# Tuning a nanobody against a KEOPS Pcc1-like subunit

The starting design was a 123-residue nanobody (VHH) with no reliably predicted position on its target, the Pcc1-like subunit of the KEOPS complex from Methanosarcinaceae. All structures and outcomes described here are computed predictions that have not been verified by measurement.

Target sequence: MKLSAEFTFETETAEKIYQAVLPELNENFSERSKIGLTLKGADRLVLTVKAEDAVSLRSALNTWFRLIQIAQEVLEVTAKA

Starting nanobody: QLQLQESGPGLVKPSETLSLTCTVSGGSISSGNYTWGWIRQPPGKGLEWIGHIYNRRYPKYNPSLENRVTISVDTSKNQFSLKLSSVTAADTAVYYCARDEFISTPPLDYDVRGQGTLVTVSS

The predicted pose of the binder on its target:
């Protein structure tokens, strides 16, 4: 079975989130999934995941959604300062 | 259409450094977010992942080789390179450069591969 998912995050901080998350891609190696992260314009971040099965897809999505959320929260804190 | 071509010396002396270059044509190494890798196949054996670099700056190497391997990118020449130090006869292999459109990708799972170049380690 092959599964694919694509998620678009539309936000004014897309570029900063992108730069914050890129280094983590090298640290989150998986034998069962491929991860793509593309910045389109200044305001769209596209996460693409290909996985061998549903368990691997869920694991990859959970990881990357969390990383993107953390990056956004950090940016919101620093913007208020 | 994207093409990859390996180049470098076909013969390397033991204890010296193996140095290979992959020239990218039909696309730009500086545009997009791609993974650029090196794999090899010793005579009569299966493929072995050496390492890769993504976004031109984040390398990852096979743990069994990581003390001897450096992968780097030269965007001005549209090339990326492999240096493998302290070679022995066990490093004799056909070496391939490769690319994947995904930034984080499993070893050996590349979408484009060069034709390969034989490197022999011999006195």

Residues are numbered sequentially along each chain, not by an antibody scheme. Each mutant was made from the working design, the best one up to that point, and compared with it.

## 1. T105G

T105G, in the binder's CDR3 loop, was predicted to strengthen binding, and this mutant became the working design. The nanobody now took up a defined position, with G105 lightly brushing target residues F29, S30, S33 and K34. Glycine has no side chain to offer, so the benefit was probably indirect: removing the branched threonine may have let the loop approach more closely or bend more easily.

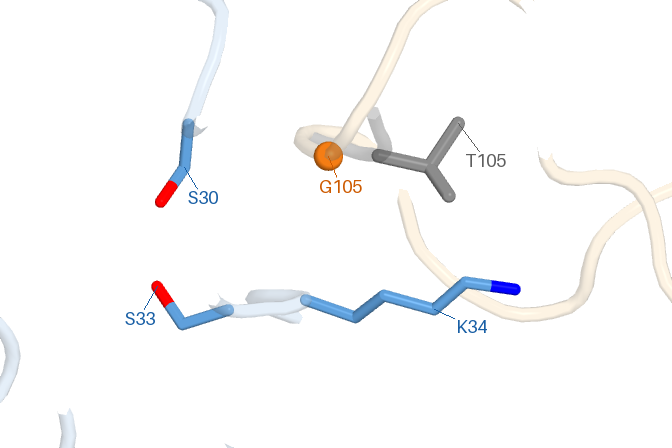
T105G is shown with target residues S30, S33 and K34, with the old side chain in gray, the new residue in orange and the target's residues in blue. Here and below, any dashes link polar atoms that lie close in one sampled model; the description keeps to bonds found in a majority of the models.

## 2. P107E

The CDR3 mutant P107E underperformed in silico and was set aside. Proline had rested against F29 in a target loop, whereas with glutamate the complex had no dependable arrangement. A charged, flexible side chain was probably a poor substitute for a ring that both stiffens the backbone and offers a nonpolar face to an aromatic neighbour.

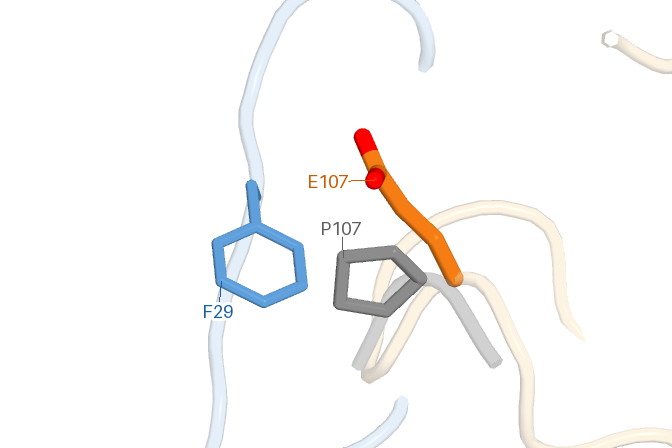
P107E is shown beside target residue F29.

## 3. S104I and G105E

Together, the CDR3 edits S104I and G105E were expected to reduce affinity sharply, and neither was kept. S104 had packed against the target's L25 and I35, hydrogen-bonded to the backbone of N28, and paired its own backbone with that of I35. The mutant could not be placed with confidence. Two larger side chains may have crowded a closely fitting turn, although their separate effects were unresolved.

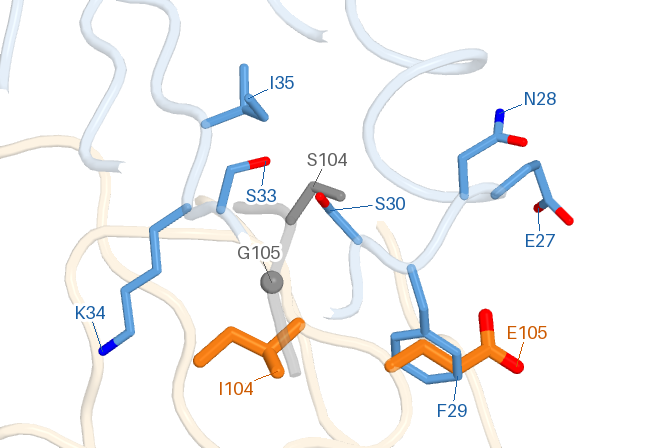
S104I and G105E are laid onto the earlier design's pose, among target residues E27 to S30 and S33 to I35.

## 4. Y110L

Y110L, near the end of CDR3, was predicted to weaken binding greatly and was rejected. The tyrosine had only grazed the target's K34, yet its replacement left the nanobody without a settled position. So slight a contact did not explain the result; the aromatic ring may have supported the shape of the binder's own loop.

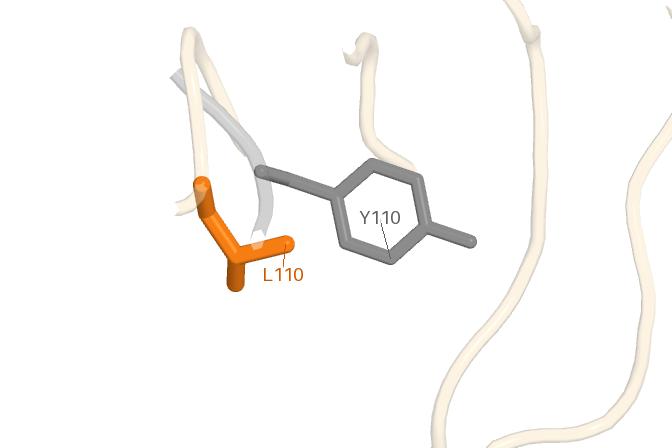
Y110L is laid onto the earlier design's pose, with no target residue close enough to be drawn.

## 5. N55M

With N55M in CDR2, the mutant underperformed by a wide margin in silico, so asparagine stayed. N55 had made marginal contact with Y18 on a target helix, and methionine gave no credible binding arrangement. A compact polar residue may have suited this spot better than a long nonpolar one, but the contact alone did not account for so large a loss.

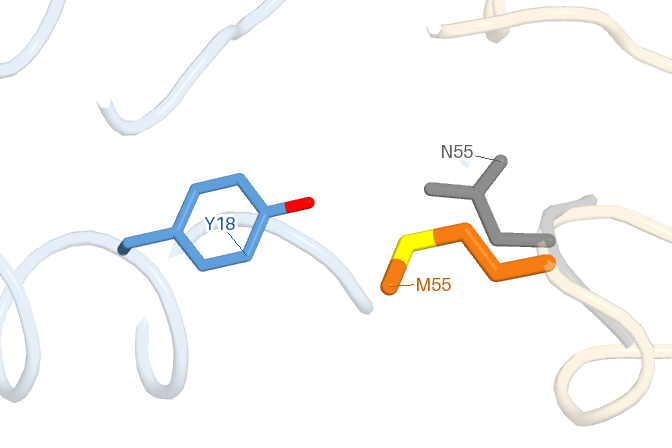
N55M is shown beside target residue Y18.

## 6. P59T and I103L

Combining P59T in CDR2 with I103L in CDR3 was expected to enhance affinity substantially, and both edits joined T105G in the working design. Where P59 had scarcely reached the target's N26, T59 hydrogen-bonded to it through the binder's backbone. Proline lacks a backbone NH and restricts the chain, so its removal plausibly enabled this bond. L103 kept the main-chain pairing with the target's I35, while its packing partners shifted from L22, L25 and N26 to L25 and L37.

The surrounding interface also rearranged. The binder's Y54 exchanged a hydrogen bond to the target backbone at L37 for bonds at L22 and N26, and gained packing against L25. The binder's W49 left the target's F29, and the backbone of binder residue Y58 lost its bond to N26. CDR2 appeared to sit better along the target helix, but neither edit could be credited alone.

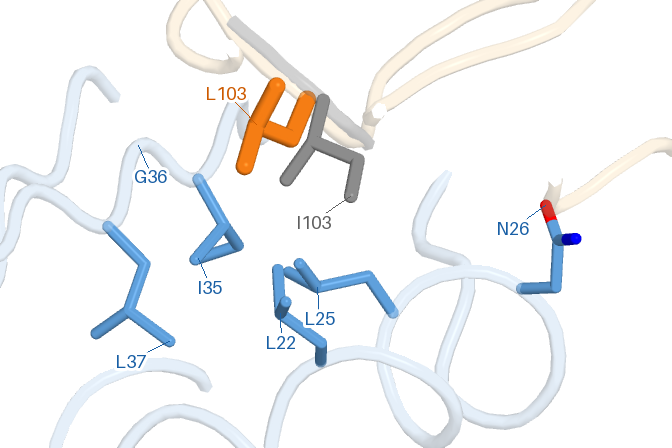
I103L is shown among target residues L22, L25, N26, I35, G36 and L37.

## 7. D100E

The CDR3 edit D100E was predicted to weaken binding markedly and was discarded. Aspartate had formed a salt bridge with the target's K34. Glutamate preserved it and added packing against the lysine, but the backbone of the binder's D109 lost its hydrogen bond to that same residue. One extra methylene apparently disturbed the network around K34, suggesting that reach mattered as well as charge.

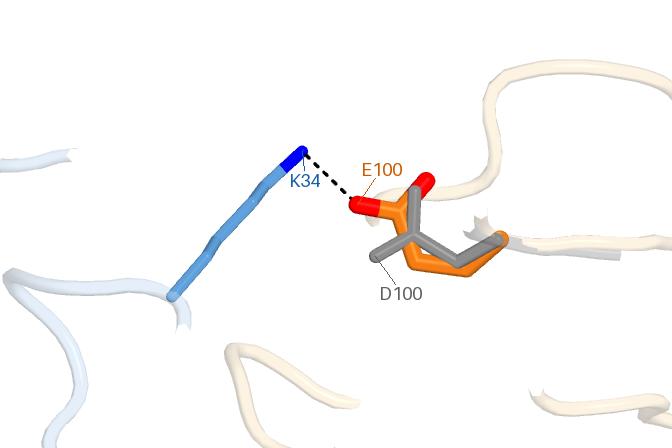
D100E is shown beside target residue K34.

## 8. Y58R and T59P

A large reduction in affinity was expected from Y58R with T59P, and the working design stood. In CDR2, Y58 had lain against the target's L22 and P23, and the T59 backbone had bonded to N26. The mutant had no well-defined placement. Arginine brought charge to a nonpolar patch, while the returning proline removed a backbone donor; either or both could have been responsible.

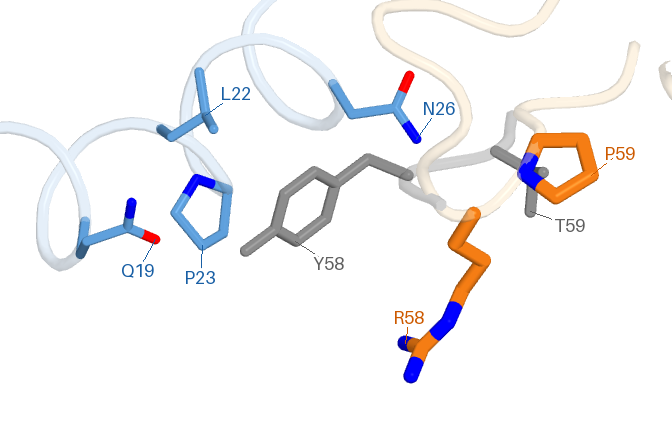
Y58R and T59P are shown with target residues Q19, L22, P23 and N26.

## 9. Y54F and Y58F

The CDR2 mutant carrying Y54F and Y58F underperformed in silico and was not retained. Each edit removed a hydroxyl. F58 still covered the target's L22 and P23. F54 stayed against L25 and N26, but lost its packing on L22 and its hydrogen bonds to the target backbone.

New contacts from the binder's N33 to the target's T38, and from the binder's S104 to the target backbone at N28, did not compensate. The lost bonds pointed to position 54, although this pair alone could not establish that.

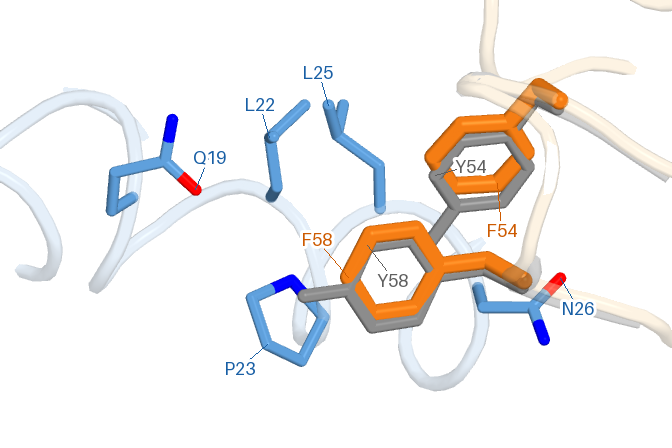
Y54F and Y58F are shown with target residues Q19, L22, P23, L25 and N26.

## 10. R57T

R57T left predicted binding about the same, and the working design kept its CDR2 arginine. R57 had hydrogen-bonded to the target's Q19, whereas threonine made no persistent contact with the target. That bond apparently contributed little, as is common when water can satisfy both partners just as well.

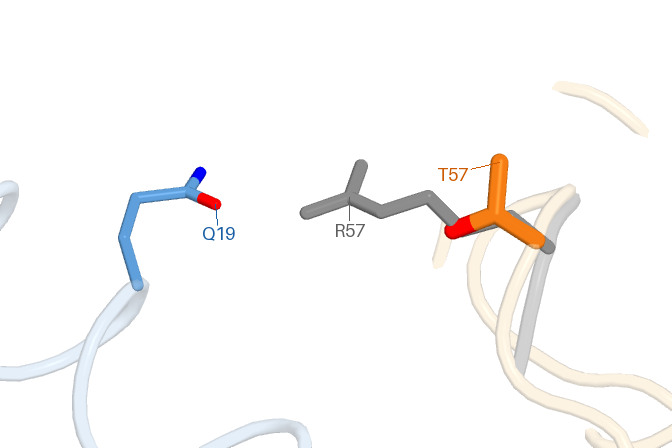
R57T is shown beside target residue Q19.

## 11. K60N and S104M

Binding was predicted to weaken severely with K60N in CDR2 and S104M in CDR3, so both were dropped. K60 had lain against the target's N26 and bonded to its backbone. S104 had nestled against the target's L25 and I35, hydrogen-bonding to the backbone of each. No trustworthy arrangement emerged for the mutant. Asparagine may have lacked lysine's reach, and methionine may have been too bulky for the serine's site, but the two effects could not be separated.

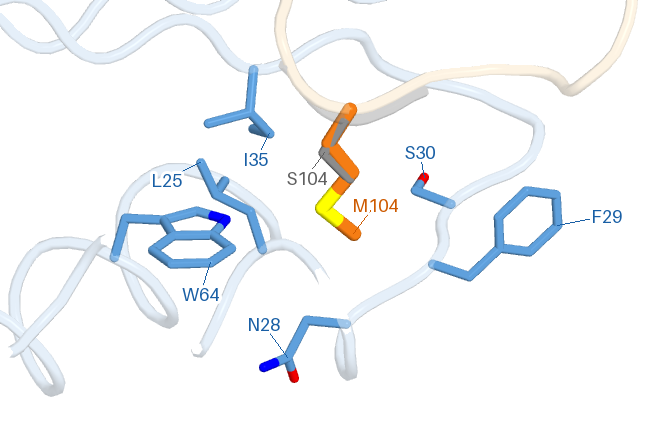
S104M is shown among target residues L25, N28, F29, S30, I35 and W64.

## 12. P107V

P107V was expected to reduce affinity and was not adopted. Valine only skimmed the target's F29, against which proline had packed, and in CDR2 the binder's N55 lost a hydrogen bond to the target's Y18. Taken with P107E, this suggested that nonpolar character was insufficient here, and that proline's shape or rigidity mattered.

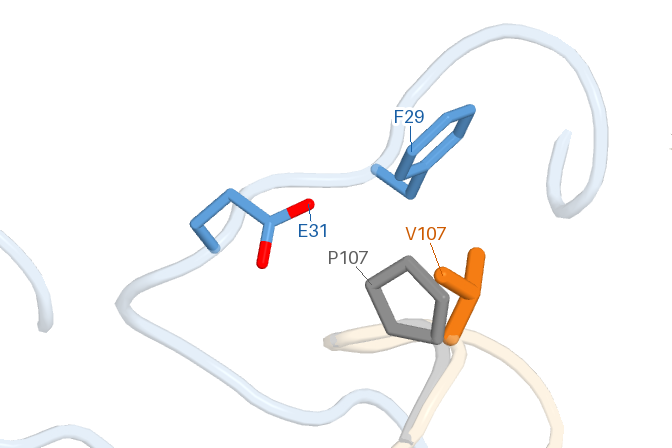
P107V is shown with target residues F29 and E31.

## 13. Y58F

On its own, Y58F performed on a par with the working design in silico, and tyrosine was retained. Both rings packed against the target's L22 and P23, so the hydroxyl appeared dispensable. This singled out Y54F as the likely cause of the loss in mutant 9: the same chemical change seemed costly only where the hydroxyl had bonded to the target.

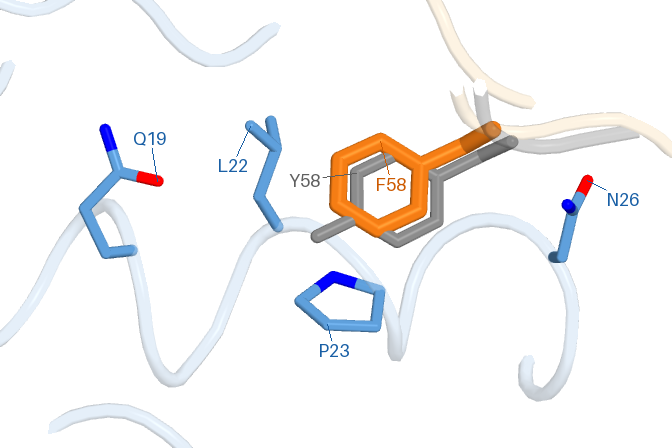
Y58F is shown with target residues Q19, L22, P23 and N26.

## 14. N55W

The CDR2 edit N55W was predicted to weaken binding and was left out. Like asparagine, tryptophan hydrogen-bonded to the target's Y18 and lay against L22, and it added packing on Y18. These contacts did not explain the decline, although both this mutant and N55M were consistent with a preference for a small polar side chain.

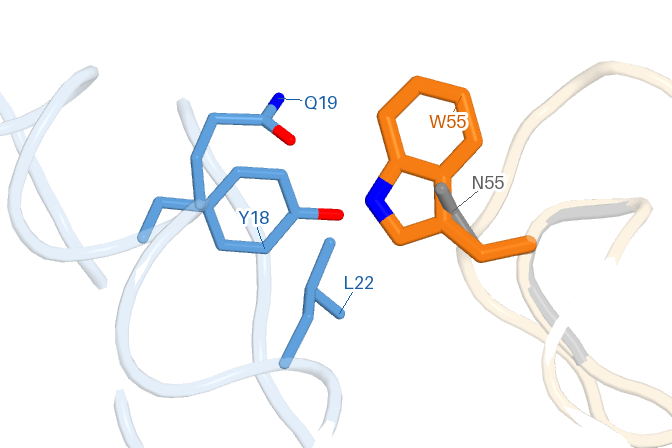
N55W is shown with target residues Y18, Q19 and L22.

## 15. F102W

F102W, in CDR3, underperformed in silico, leaving phenylalanine in place. F102 had lain across the target's strands at K34, I35, T48 and K50. Tryptophan kept those partners and also reached G36 and V49. The larger ring may have fitted less comfortably despite covering more surface, but the contacts revealed no specific penalty.

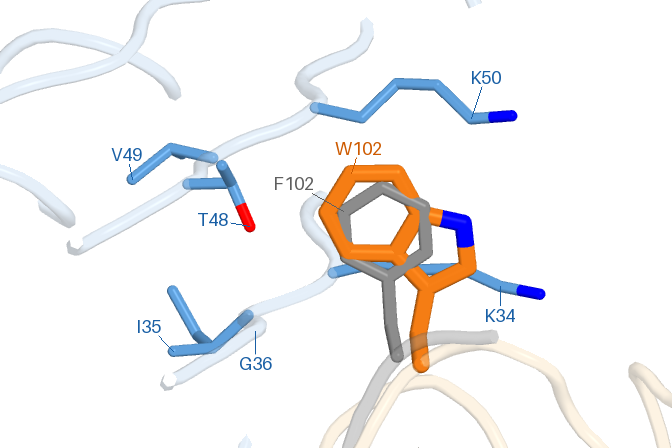
F102W is shown among target residues K34, I35, G36, T48, V49 and K50.

## 16. L103Y

L103Y was expected to reduce affinity steeply and was rejected. This CDR3 leucine had packed against the target's L25 and L37 while its backbone paired with I35. With tyrosine, the nanobody's position became uncertain. A long, rigid ring with a polar tip probably did not fit a site that had accommodated both isoleucine and leucine.

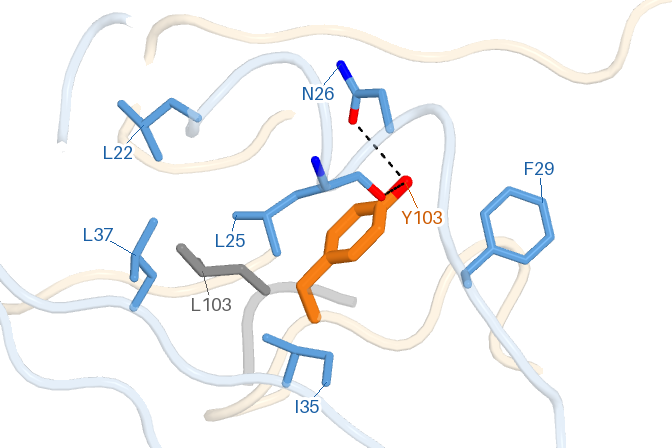
L103Y is shown among target residues L22, L25, N26, F29, I35 and L37.

## The resulting design and the target's preferences

The best design was mutant 6, carrying P59T, I103L and T105G. It far outperformed the starting design in silico, and its interface was predicted with moderate confidence.

Final nanobody: QLQLQESGPGLVKPSETLSLTCTVSGGSISSGNYTWGWIRQPPGKGLEWIGHIYNRRYTKYNPSLENRVTISVDTSKNQFSLKLSSVTAADTAVYYCARDEFLSGPPLDYDVRGQGTLVTVSS

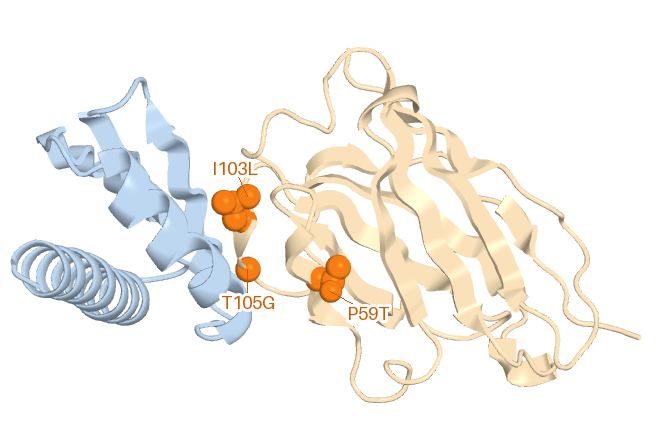
The whole final complex is shown with the target in pale blue, the binder in pale orange, and the edits P59T, I103L and T105G as orange spheres.

Along the target's strands and adjoining loop, the predictions favored a closely fitted CDR3, with the backbones of L103 and S104 bonded to the target's I35. The preferred binder residues were phenylalanine at 102, an aliphatic side chain at 103, small residues at 104 and 105, and proline at 107 against the target's F29. The binder's D100 and D109 held the target's K34, with the shorter acid preferred at 100. Tyrosine was favored over leucine at 110 despite little direct contact.

Along the target helix, the predictions favored a CDR2 with tyrosine at 54 to bond to the target backbone, a compact polar residue at 55 and an aromatic ring at 58. The binder's H52, T59 and K60 supplied hydrogen bonds around the target's N26, while the R57 contact and the Y58 hydroxyl appeared optional.

The predictions argued against extra bulk at binder positions 55, 100, 102 and 103. Less directly, through paired edits, they also argued against large residues at 104 and 105, arginine at 58 and proline at 59. On this surface, well-matched size and well-placed hydrogen bonds appeared to count for more than added contact.